# Reading an antibody interface with a bacterial nucleotidyl transferase domain

The target is a bacterial polymerase nucleotidyl transferase domain-containing protein, possibly just one domain of it, and the binder is an antibody Fv.

Target sequence: MTPELARYLEEALGRLRAALDLEAIYLFGSHARGTADRRSDLDLLVVARTPLPPLERIGLVLELLQDAPLPVEAIVLTPEEFQERRDLPFLQGVLREAKPIYERGKAPT

Starting Fv: VH: QVQLVQSGAEVKKPGASVKVSCKAFGYTFTDDAMHWVRQAPGQGLEWVGWIRWEDGKTNYAQKFQGRVTMTRDTSISTAYMELSRLRSDDTAVYYCARPDDDNPYVFIWGQGTMVTVSS VL: DIQMTQSPSSVSASVGDRVTIACRASESVIFAVNWYQQRPGKAPQLLIYAASNLHSGVPSRFSGSGSGTDFTLTINSLQPEDFATYYCQQDFSLPLTFGGGTKLEIK

Modelled complex:
């Protein structure tokens, strides 16, 4: 992950925490694996408590991050949805490679 | 690599139950789930449910709630699916499948177990 | 439940042809789509995972693309062993759901 992107994600975390009741944010995909090229999207898994329907959650996150230096893909799940789906192959694959950006109640490593 | 071997074909009458087994061979260390998928003759694939290996937690498709029970015996590396109150439209090949240890995006499939329900 | 609508239901083609199979999800699955090949009497075999990633050992004539709701499987230069039924499948949410299948037949 480039220093520019790391700095952007710190700023983005501030915006997301102000706008959402966050449980966690994970970076996944090629940027988390260290295989990103200049065409790679920034893939984020956001776990947040929200009454919004799924498309509106994604829209909110993408609007907050519209100044990102590269295209953003976002998955936004409630904590309940995250626990229900974490045993599916897709999320198992995502979580195997994920890098936490934020986790409620945990110190940064 | 992990290989999944299922029990043999079954012929049952309507109203009976069937229990299909799925044994894992080859070393695997897993905190994931065993899934069950069925396919009626000439038709597509339909997810039945899963059982989590570690704690036995289950999740069943709505269609099978109340008729399916999934279990596992960790001492012999075997998962089971029992379907009760069988009907003729339960005639299908039943597959077990689990995520690969090295690449969880990828399923490893058993060979399938044919269950025939006829009067 | 997320419905996966696959088209066409069957294709008649010749060795060497290019074939494209479409799959539409009733709501966004991001890129959580897998493609399977199934020969008669056999278990499904994975071709493509996470929309576009070629599974190990799968020939490069197979490719997948798409995101959100619209996905495709493309087979370049069909070979005799490619005549089978193809399924898309989402694993973004429960229940796991499959497309209705596309039977690829020899012309």
């Amino acid at each position: 992950m480039t220093p520019e992107l790391a700095r952007y994600l710190e700023e983005a975390l501030g915006r997301l925490r102000a706008a959402l009741d966050l449980e966690a944010i994970y970076l996944f995909g090629s940027h988390a694996r260290g295989t990103a090229d200049r065409r790679s999207d920034l893939d984020l898994l956001v776990v947040a408590r929200t009454p919004l329907p799924p498309l509106e959650r994604i829209g909110l996150v993408l609007e907050l991050l519209q100044d990102a230096p590269l295209p953003v893909e976002a998955i936004v799940l409630t904590p309940e949805e995250f626990q229900e789906r974490r045993d599916l192959p897709f999320l198992q694959g995502v979580l195997r490679e994920a890098k936490p950006i934020y986790e409620r109640g945990k110190a940064p490593t | 690599q992990v290989q999944l071997v299922q029990s043999g074909a079954e012929v049952k009458k309507p109203g009976a139950s069937v229990k299909v087994s799925c044994k894992a061979f080859g070393y695997t260390f897993t905190d994931d789930a065993m899934h069950w998928v069925r396919q009626a003759p000439g038709q597509g694939l339909e997810w039945v449910g899963w059982i989590r290996w570690e704690d036995g937690k289950t999740n069943y498709a709505q269609k099978f709630q109340g008729r399916v029970t999934m279990t596992r015996d960790t001492s012999i590396s075997t998962a089971y699916m029992e379907l009760s109150r069988l009907r003729s439209d339960d005639t299908a090949v039943y597959y077990c499948a689990r995520p690969d240890d090295d690449n969880p995006y990828v399923f490893i499939w058993g060979q399938g177990t044919m269950v025939t329900v006829s009067s | 439940d997320i419905q996966m609508t696959q088209s066409p239901s069957s294709v008649s083609a010749s060795v060497g042809d290019r074939v494209t199979i479409a799959c539409r999800a009733s709501e966004s699955v991001i890129f959580a789509v897998n493609w399977y090949q199934q020969r008669p009497g056999k278990a499904p075999q994975l071709l493509i995972y996470a929309a576009s990633n070629l599974h190990s050992g799968v020939p490069s004539r197979f490719s997948g693309s798409g995101s959100g709701t619209d996905f495709t499987l493309t087979i370049n230069s069909l070979q005799p062993e490619d005549f089978a039924t193809y399924y898309c499948q989402q694993d973004f949410s429960l229940p796991l759901t499959f497309g209705g299948g596309t039977k690829l037949e020899i012309k």

The site we will follow lies mostly between target Q83 and E97. Helical Q83, E84 and R85 lead into a loop at D87 and L88, followed by helical P89, F90, Q92, G93, V94, R96 and E97. Strand residues I75 and L77 and loop residue F28 complete the surface.

Binder residues carry the label VH or VL, and each chain is numbered sequentially, without an antibody numbering scheme. All structures here are predictions, and all effects on binding are computed from them rather than measured. We rank each variant against the reference, meaning the best design so far. At first that is the starting Fv, which cannot be placed on the target with confidence.

## 1. VL L96W

We begin in CDR-L3 with VL L96W, which ranks worse than the reference. Tryptophan needs much more room than leucine, but neither design has a reliable pose, so we cannot say whether crowding is responsible. The leucine stays.

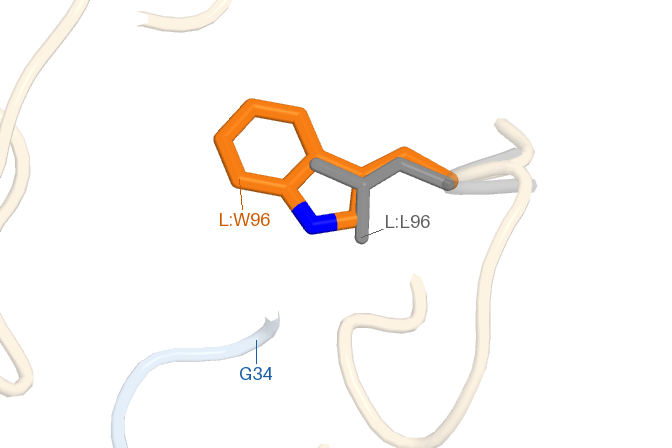
VL L96W is shown with target G34, the old binder laid onto the new pose, with the old side chain gray, the new one orange and the target blue. Dashes in these pictures mark polar contacts in a single prediction; the text follows the consensus of the predictions, so the two can differ.

## 2. VL L94E

VL L94E, in the same loop, is predicted to weaken binding. It exchanges a hydrophobic side chain for a negative charge, which is generally costly to bury. With the placement still uncertain, no contact confirms that explanation, and we keep the starting Fv.

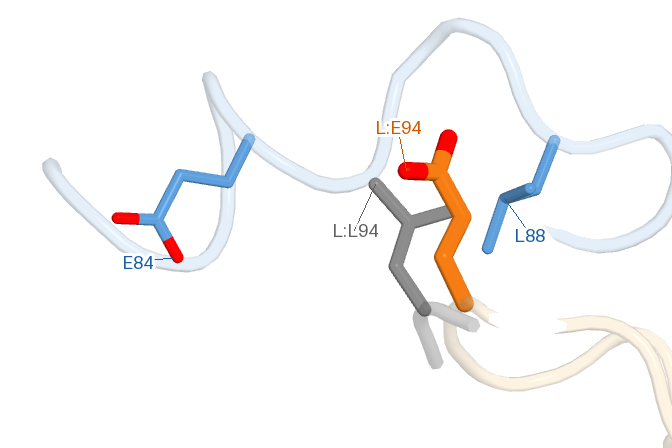
VL L94E is shown with target E84 and L88.

## 3. VL A32G, H55Q and D91S

Combining VL A32G, VL H55Q and VL D91S, one in each light-chain CDR, scores below the reference. The replacements remove a methyl group, swap a ring for an amide and take away a charge. Without a trustworthy pose we cannot trace the loss to any of them, and none is kept.

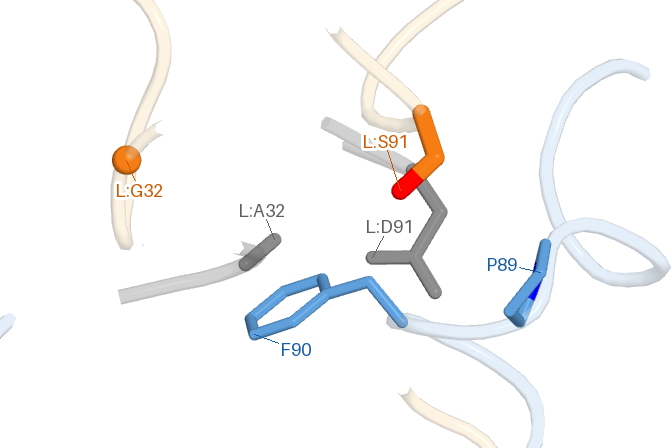
VL D91S and VL A32G appear with target P89 and F90.

## 4. VL F92D

With VL F92D, computed binding goes down. An aromatic ring in CDR-L3 gives way to a short acid, so this position may prefer a nonpolar side chain. That inference rests on chemistry alone, because the complex remains poorly defined. The reference is unchanged.

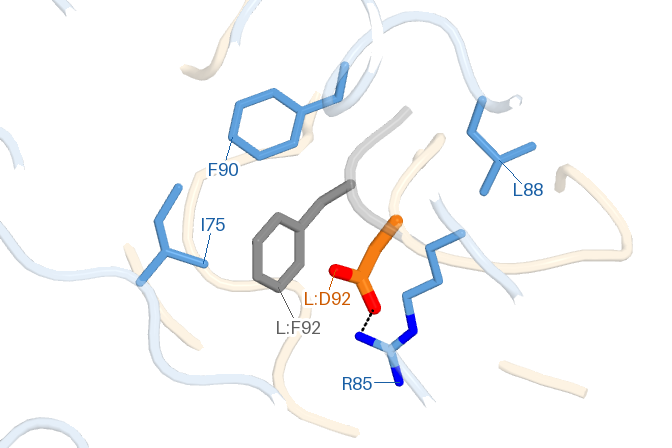
VL F92D is shown with target I75, R85, L88 and F90.

## 5. VH F107I with VL D91V and F92E

The combination of VH F107I, VL D91V and VL F92E is computed to be unfavorable. CDR-H3 and CDR-L3 each lose a ring, and the negative charge in CDR-L3 moves along by one position. Again there are no dependable contacts to interpret, and the starting Fv remains the reference.

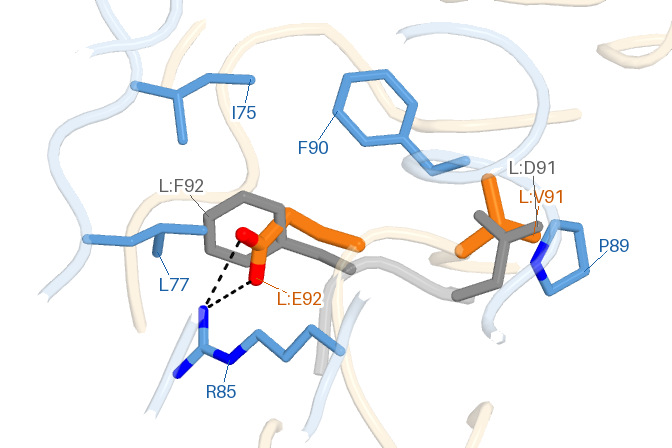
VL F92E and VL D91V appear with target I75, L77, R85, P89 and F90.

## 6. VH D32H

VH D32H, in CDR-H1, ranks far better and becomes the reference. We now have a pose we can read, in which VH H32 forms a hydrogen bond to target Q92.

Histidine is mostly neutral and can donate or accept a hydrogen bond, making it a suitable partner for a glutamine amide. The gain belongs to this single replacement, though it could come from the new bond, the removal of the aspartate's charge, or both.

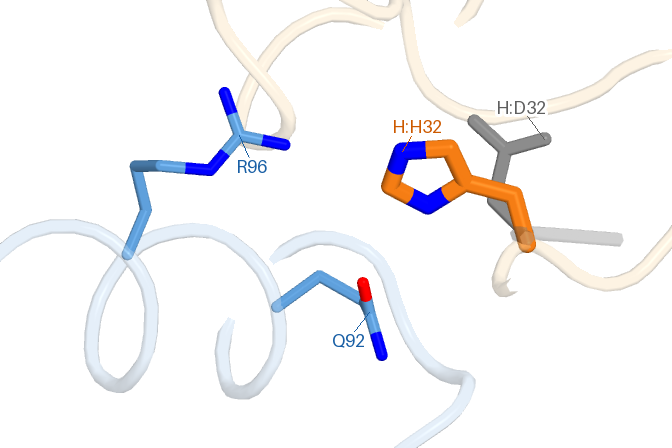
VH D32H is shown with target Q92 and R96.

## 7. VH N59G with VL F92L and L96I

Together, VH N59G, VL F92L and VL L96I are predicted to weaken binding greatly. In CDR-H2, VH N59 only grazes target E84, and glycine makes no consistent contact. VL F92 lies against target I75 and F90, whereas leucine keeps only F90. At VL position 96, either side chain meets target L88.

Losing the ring's reach to target I75 is a plausible cost, but glycine's flexibility or isoleucine's different branching could also matter. We carry none of these forward.

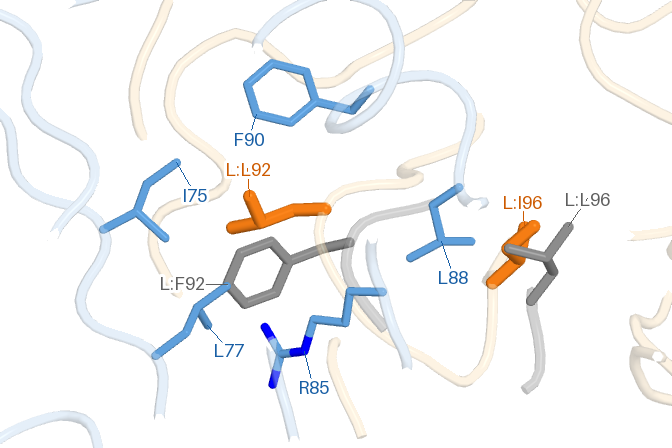
VL F92L and VL L96I appear with target I75, L77, R85, L88 and F90.

## 8. VH P99I

Computed binding goes up with VH P99I, which joins VH D32H in the reference. The CDR-H3 proline touches only target P89, while isoleucine rests against L88, P89 and Q92. Its branched, nonpolar side chain probably covers this largely hydrophobic patch more fully.

The interface also shifts elsewhere. VH R52 gains a hydrogen bond to the backbone of target Q83, VL D91 loses one to the backbone of target F90, and VH H32 loses its bond to target Q92. A better ranking therefore does not require that histidine bond.

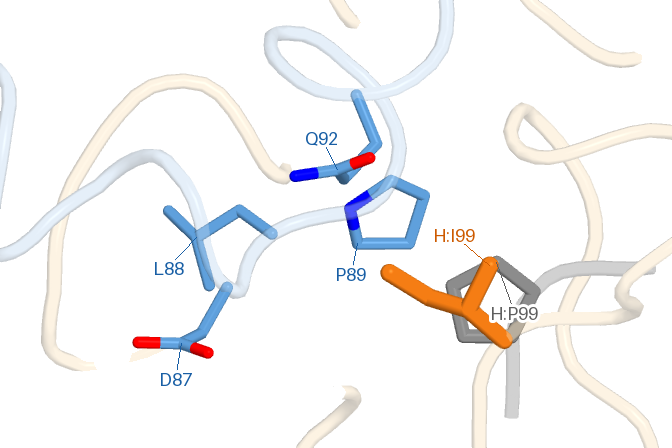
VH P99I is shown with target D87, L88, P89 and Q92.

## 9. VH H35K

Back in CDR-H1, VH H35K scores far below the reference. The histidine forms a hydrogen bond to the backbone of target D87, and with lysine the Fv no longer has a reliable placement. Lysine can donate hydrogen bonds too, but its long, charged side chain may fit poorly where a compact ring sits. We retain the histidine.

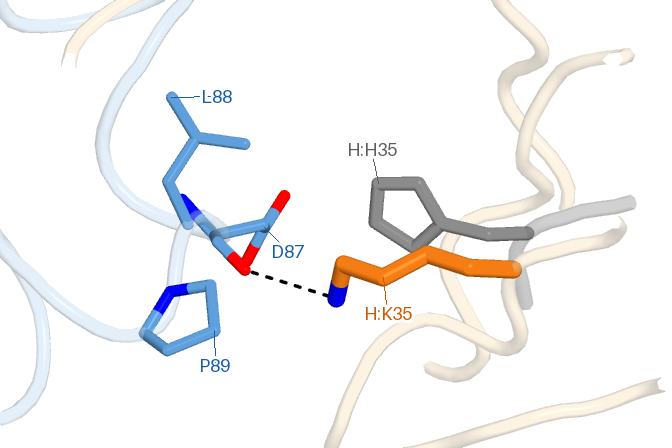
VH H35K is shown with target D87, L88 and P89.

## 10. VH D101G and Y105N with VL S93E

The variant carrying VH D101G, VH Y105N and VL S93E ranks worse. At VH position 101, a backbone hydrogen bond to target R96 disappears. VH Y105 sits against target F90 and G93, but asparagine merely brushes P89, G93 and R96. Elsewhere, VH H35 loses its bond to the backbone of target D87, and VH P104 loses contact with target G93.

VL E93 keeps the serine's contact with target R85 and adds a salt bridge to it. That pairing apparently cannot offset the heavy-chain losses, and the reference stands.

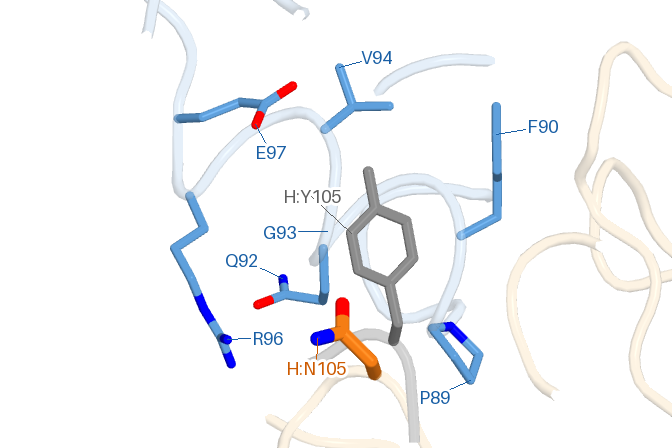
VH Y105N appears with target P89, F90, Q92, G93, V94, R96 and E97.

## 11. VH Y105W with VL F31Y and L94T

VH Y105W, VL F31Y and VL L94T are together predicted to strengthen binding, and all three enter the reference. Tryptophan keeps the tyrosine's contacts with target F90 and G93 and extends to V94. Because glycine has no side chain, target G93 plausibly lets a broad ring lie close to the helix.

The light-chain contacts narrow: VL Y31 in CDR-L1 keeps target F90 but loses F28, and VL T94 keeps target L88 but loses E84. Meanwhile, VH W50 comes into contact with target D87. The larger ring is an appealing explanation, but this variant does not isolate it.

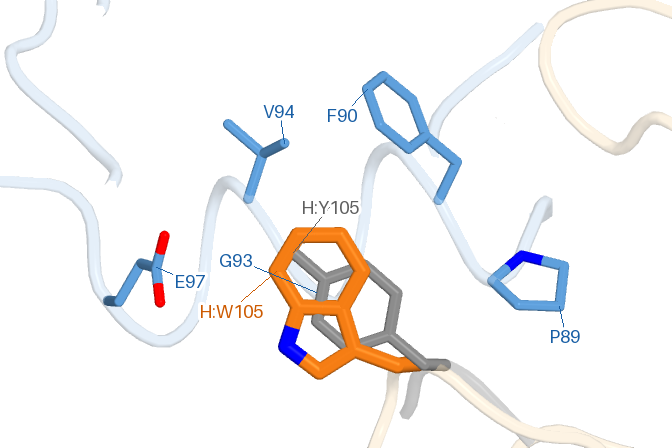
VH Y105W is shown with target P89, F90, G93, V94 and E97.

## 12. VH W105M

VH W105M alone is computed to be unfavorable. Methionine still touches target G93 but gives up F90 and V94. Hydrophobicity alone thus seems insufficient here, as a slender, flexible chain covers less of the helix than a flat ring. Tryptophan stays.

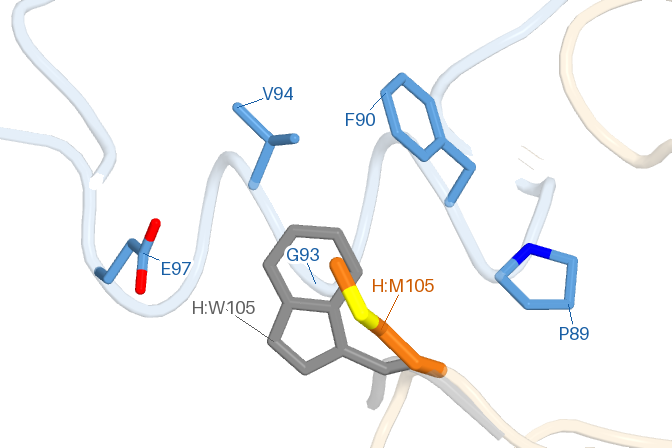
VH W105M is shown with target P89, F90, G93, V94 and E97.

## 13. VH P104A with VL D91Y and S93G

With VH P104A, VL D91Y and VL S93G, computed binding goes down sharply. In the reference, VH P104 meets target Q92, G93 and R96, VL D91 meets target P89 and F90, and VL S93 meets target R85.

The variant cannot be placed reliably, so we have no new contacts to compare. Looser loops or crowding by tyrosine are possible causes, and the whole set is dropped.

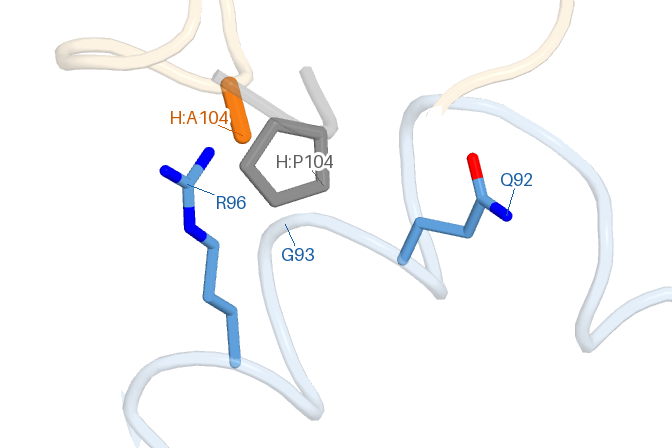
VH P104A appears with target Q92, G93 and R96.

## 14. VH P104Q with VL D91M and T94V

The set VH P104Q, VL D91M and VL T94V ranks far worse. VH Q104 touches target P89 in place of Q92, G93 and R96, and VL M91 keeps target P89 but loses F90. VH A33 leaves target D87, while VH H35 and VH R52 lose their hydrogen bonds to the target backbone.

There are gains: VL V94 adds target E84 to its contact with L88, and VL S93 forms a hydrogen bond to target R85. These seem too small to compensate, though we cannot single out one replacement as the cause. The reference holds.

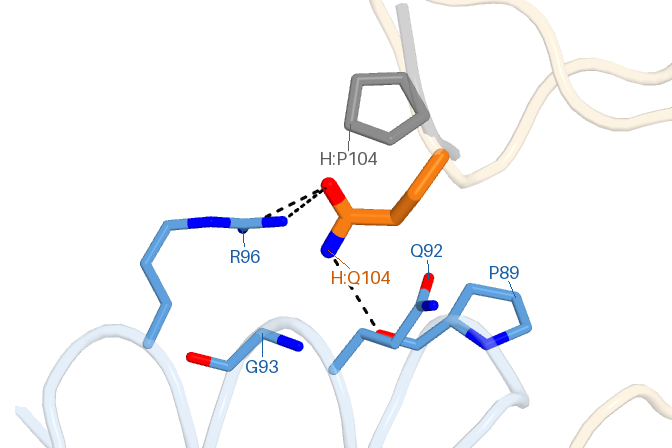
VH P104Q is shown with target P89, Q92, G93 and R96, the old binder laid onto the new pose.

## 15. VH D101R

VH D101R scores about level with the reference. Its hydrogen bond to target R96 comes from the binder's backbone and survives the charge reversal, which may explain the tolerance. At target D87, VH A33 gains a backbone hydrogen bond while VH W50 loses contact. With no clear advantage, the aspartate stays.

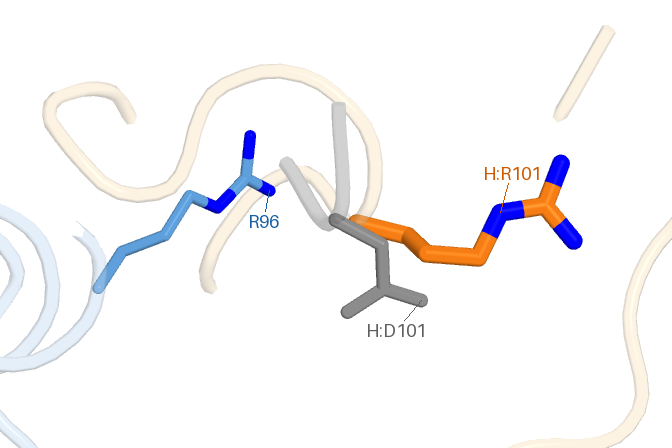
VH D101R is shown with target R96.

## The resulting design and its site

The best design is variant 11, carrying VH D32H, P99I and Y105W with VL F31Y and L94T. It ranks far better than the start, and its predicted interface is moderately confident.

Final Fv: VH: QVQLVQSGAEVKKPGASVKVSCKAFGYTFTDHAMHWVRQAPGQGLEWVGWIRWEDGKTNYAQKFQGRVTMTRDTSISTAYMELSRLRSDDTAVYYCARIDDDNPWVFIWGQGTMVTVSS VL: DIQMTQSPSSVSASVGDRVTIACRASESVIYAVNWYQQRPGKAPQLLIYAASNLHSGVPSRFSGSGSGTDFTLTINSLQPEDFATYYCQQDFSTPLTFGGGTKLEIK

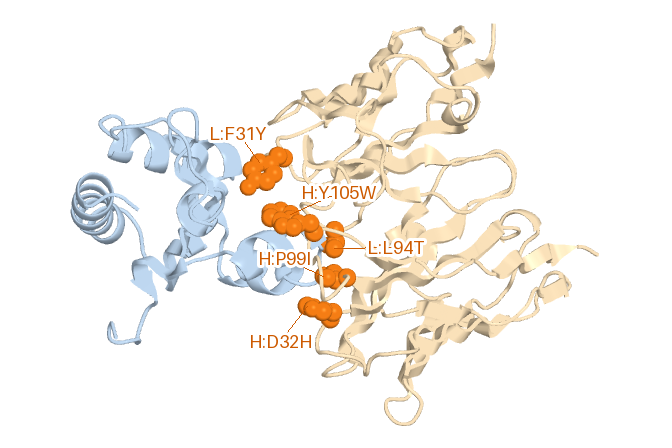
The whole final complex is shown with the target pale blue, the binder pale orange and the side chains that differ from the start as orange spheres.

The predictions favor close, largely nonpolar coverage of target L88, P89, F90, G93 and V94. That means a branched hydrophobic residue at VH 99 and a broad aromatic ring at VH 105, supported by VH P104 and VH F107. On the light chain, they favor phenylalanine at VL 92 spanning target I75 and F90, with VL T94 and VL L96 against target L88.

Among polar residues, they favor histidine at VH 35, bonded to the backbone of target D87, and histidine over aspartate at VH 32, although the final contacts do not explain that preference. VH R52 contributes a salt bridge to target D87 and a hydrogen bond to the backbone of target Q83. VH 101 tolerates either charge.

The predictions argue against lysine at VH 35, methionine at VH 105 and, on less certain structural grounds, acids at VL 92 or VL 94 and tryptophan at VL 96. Replacing VH P104 or VL D91 also calls for caution, although neither is tested alone. Overall, they favor preserving the central packing and backbone hydrogen bonds over trading them for a polar contact with target R85.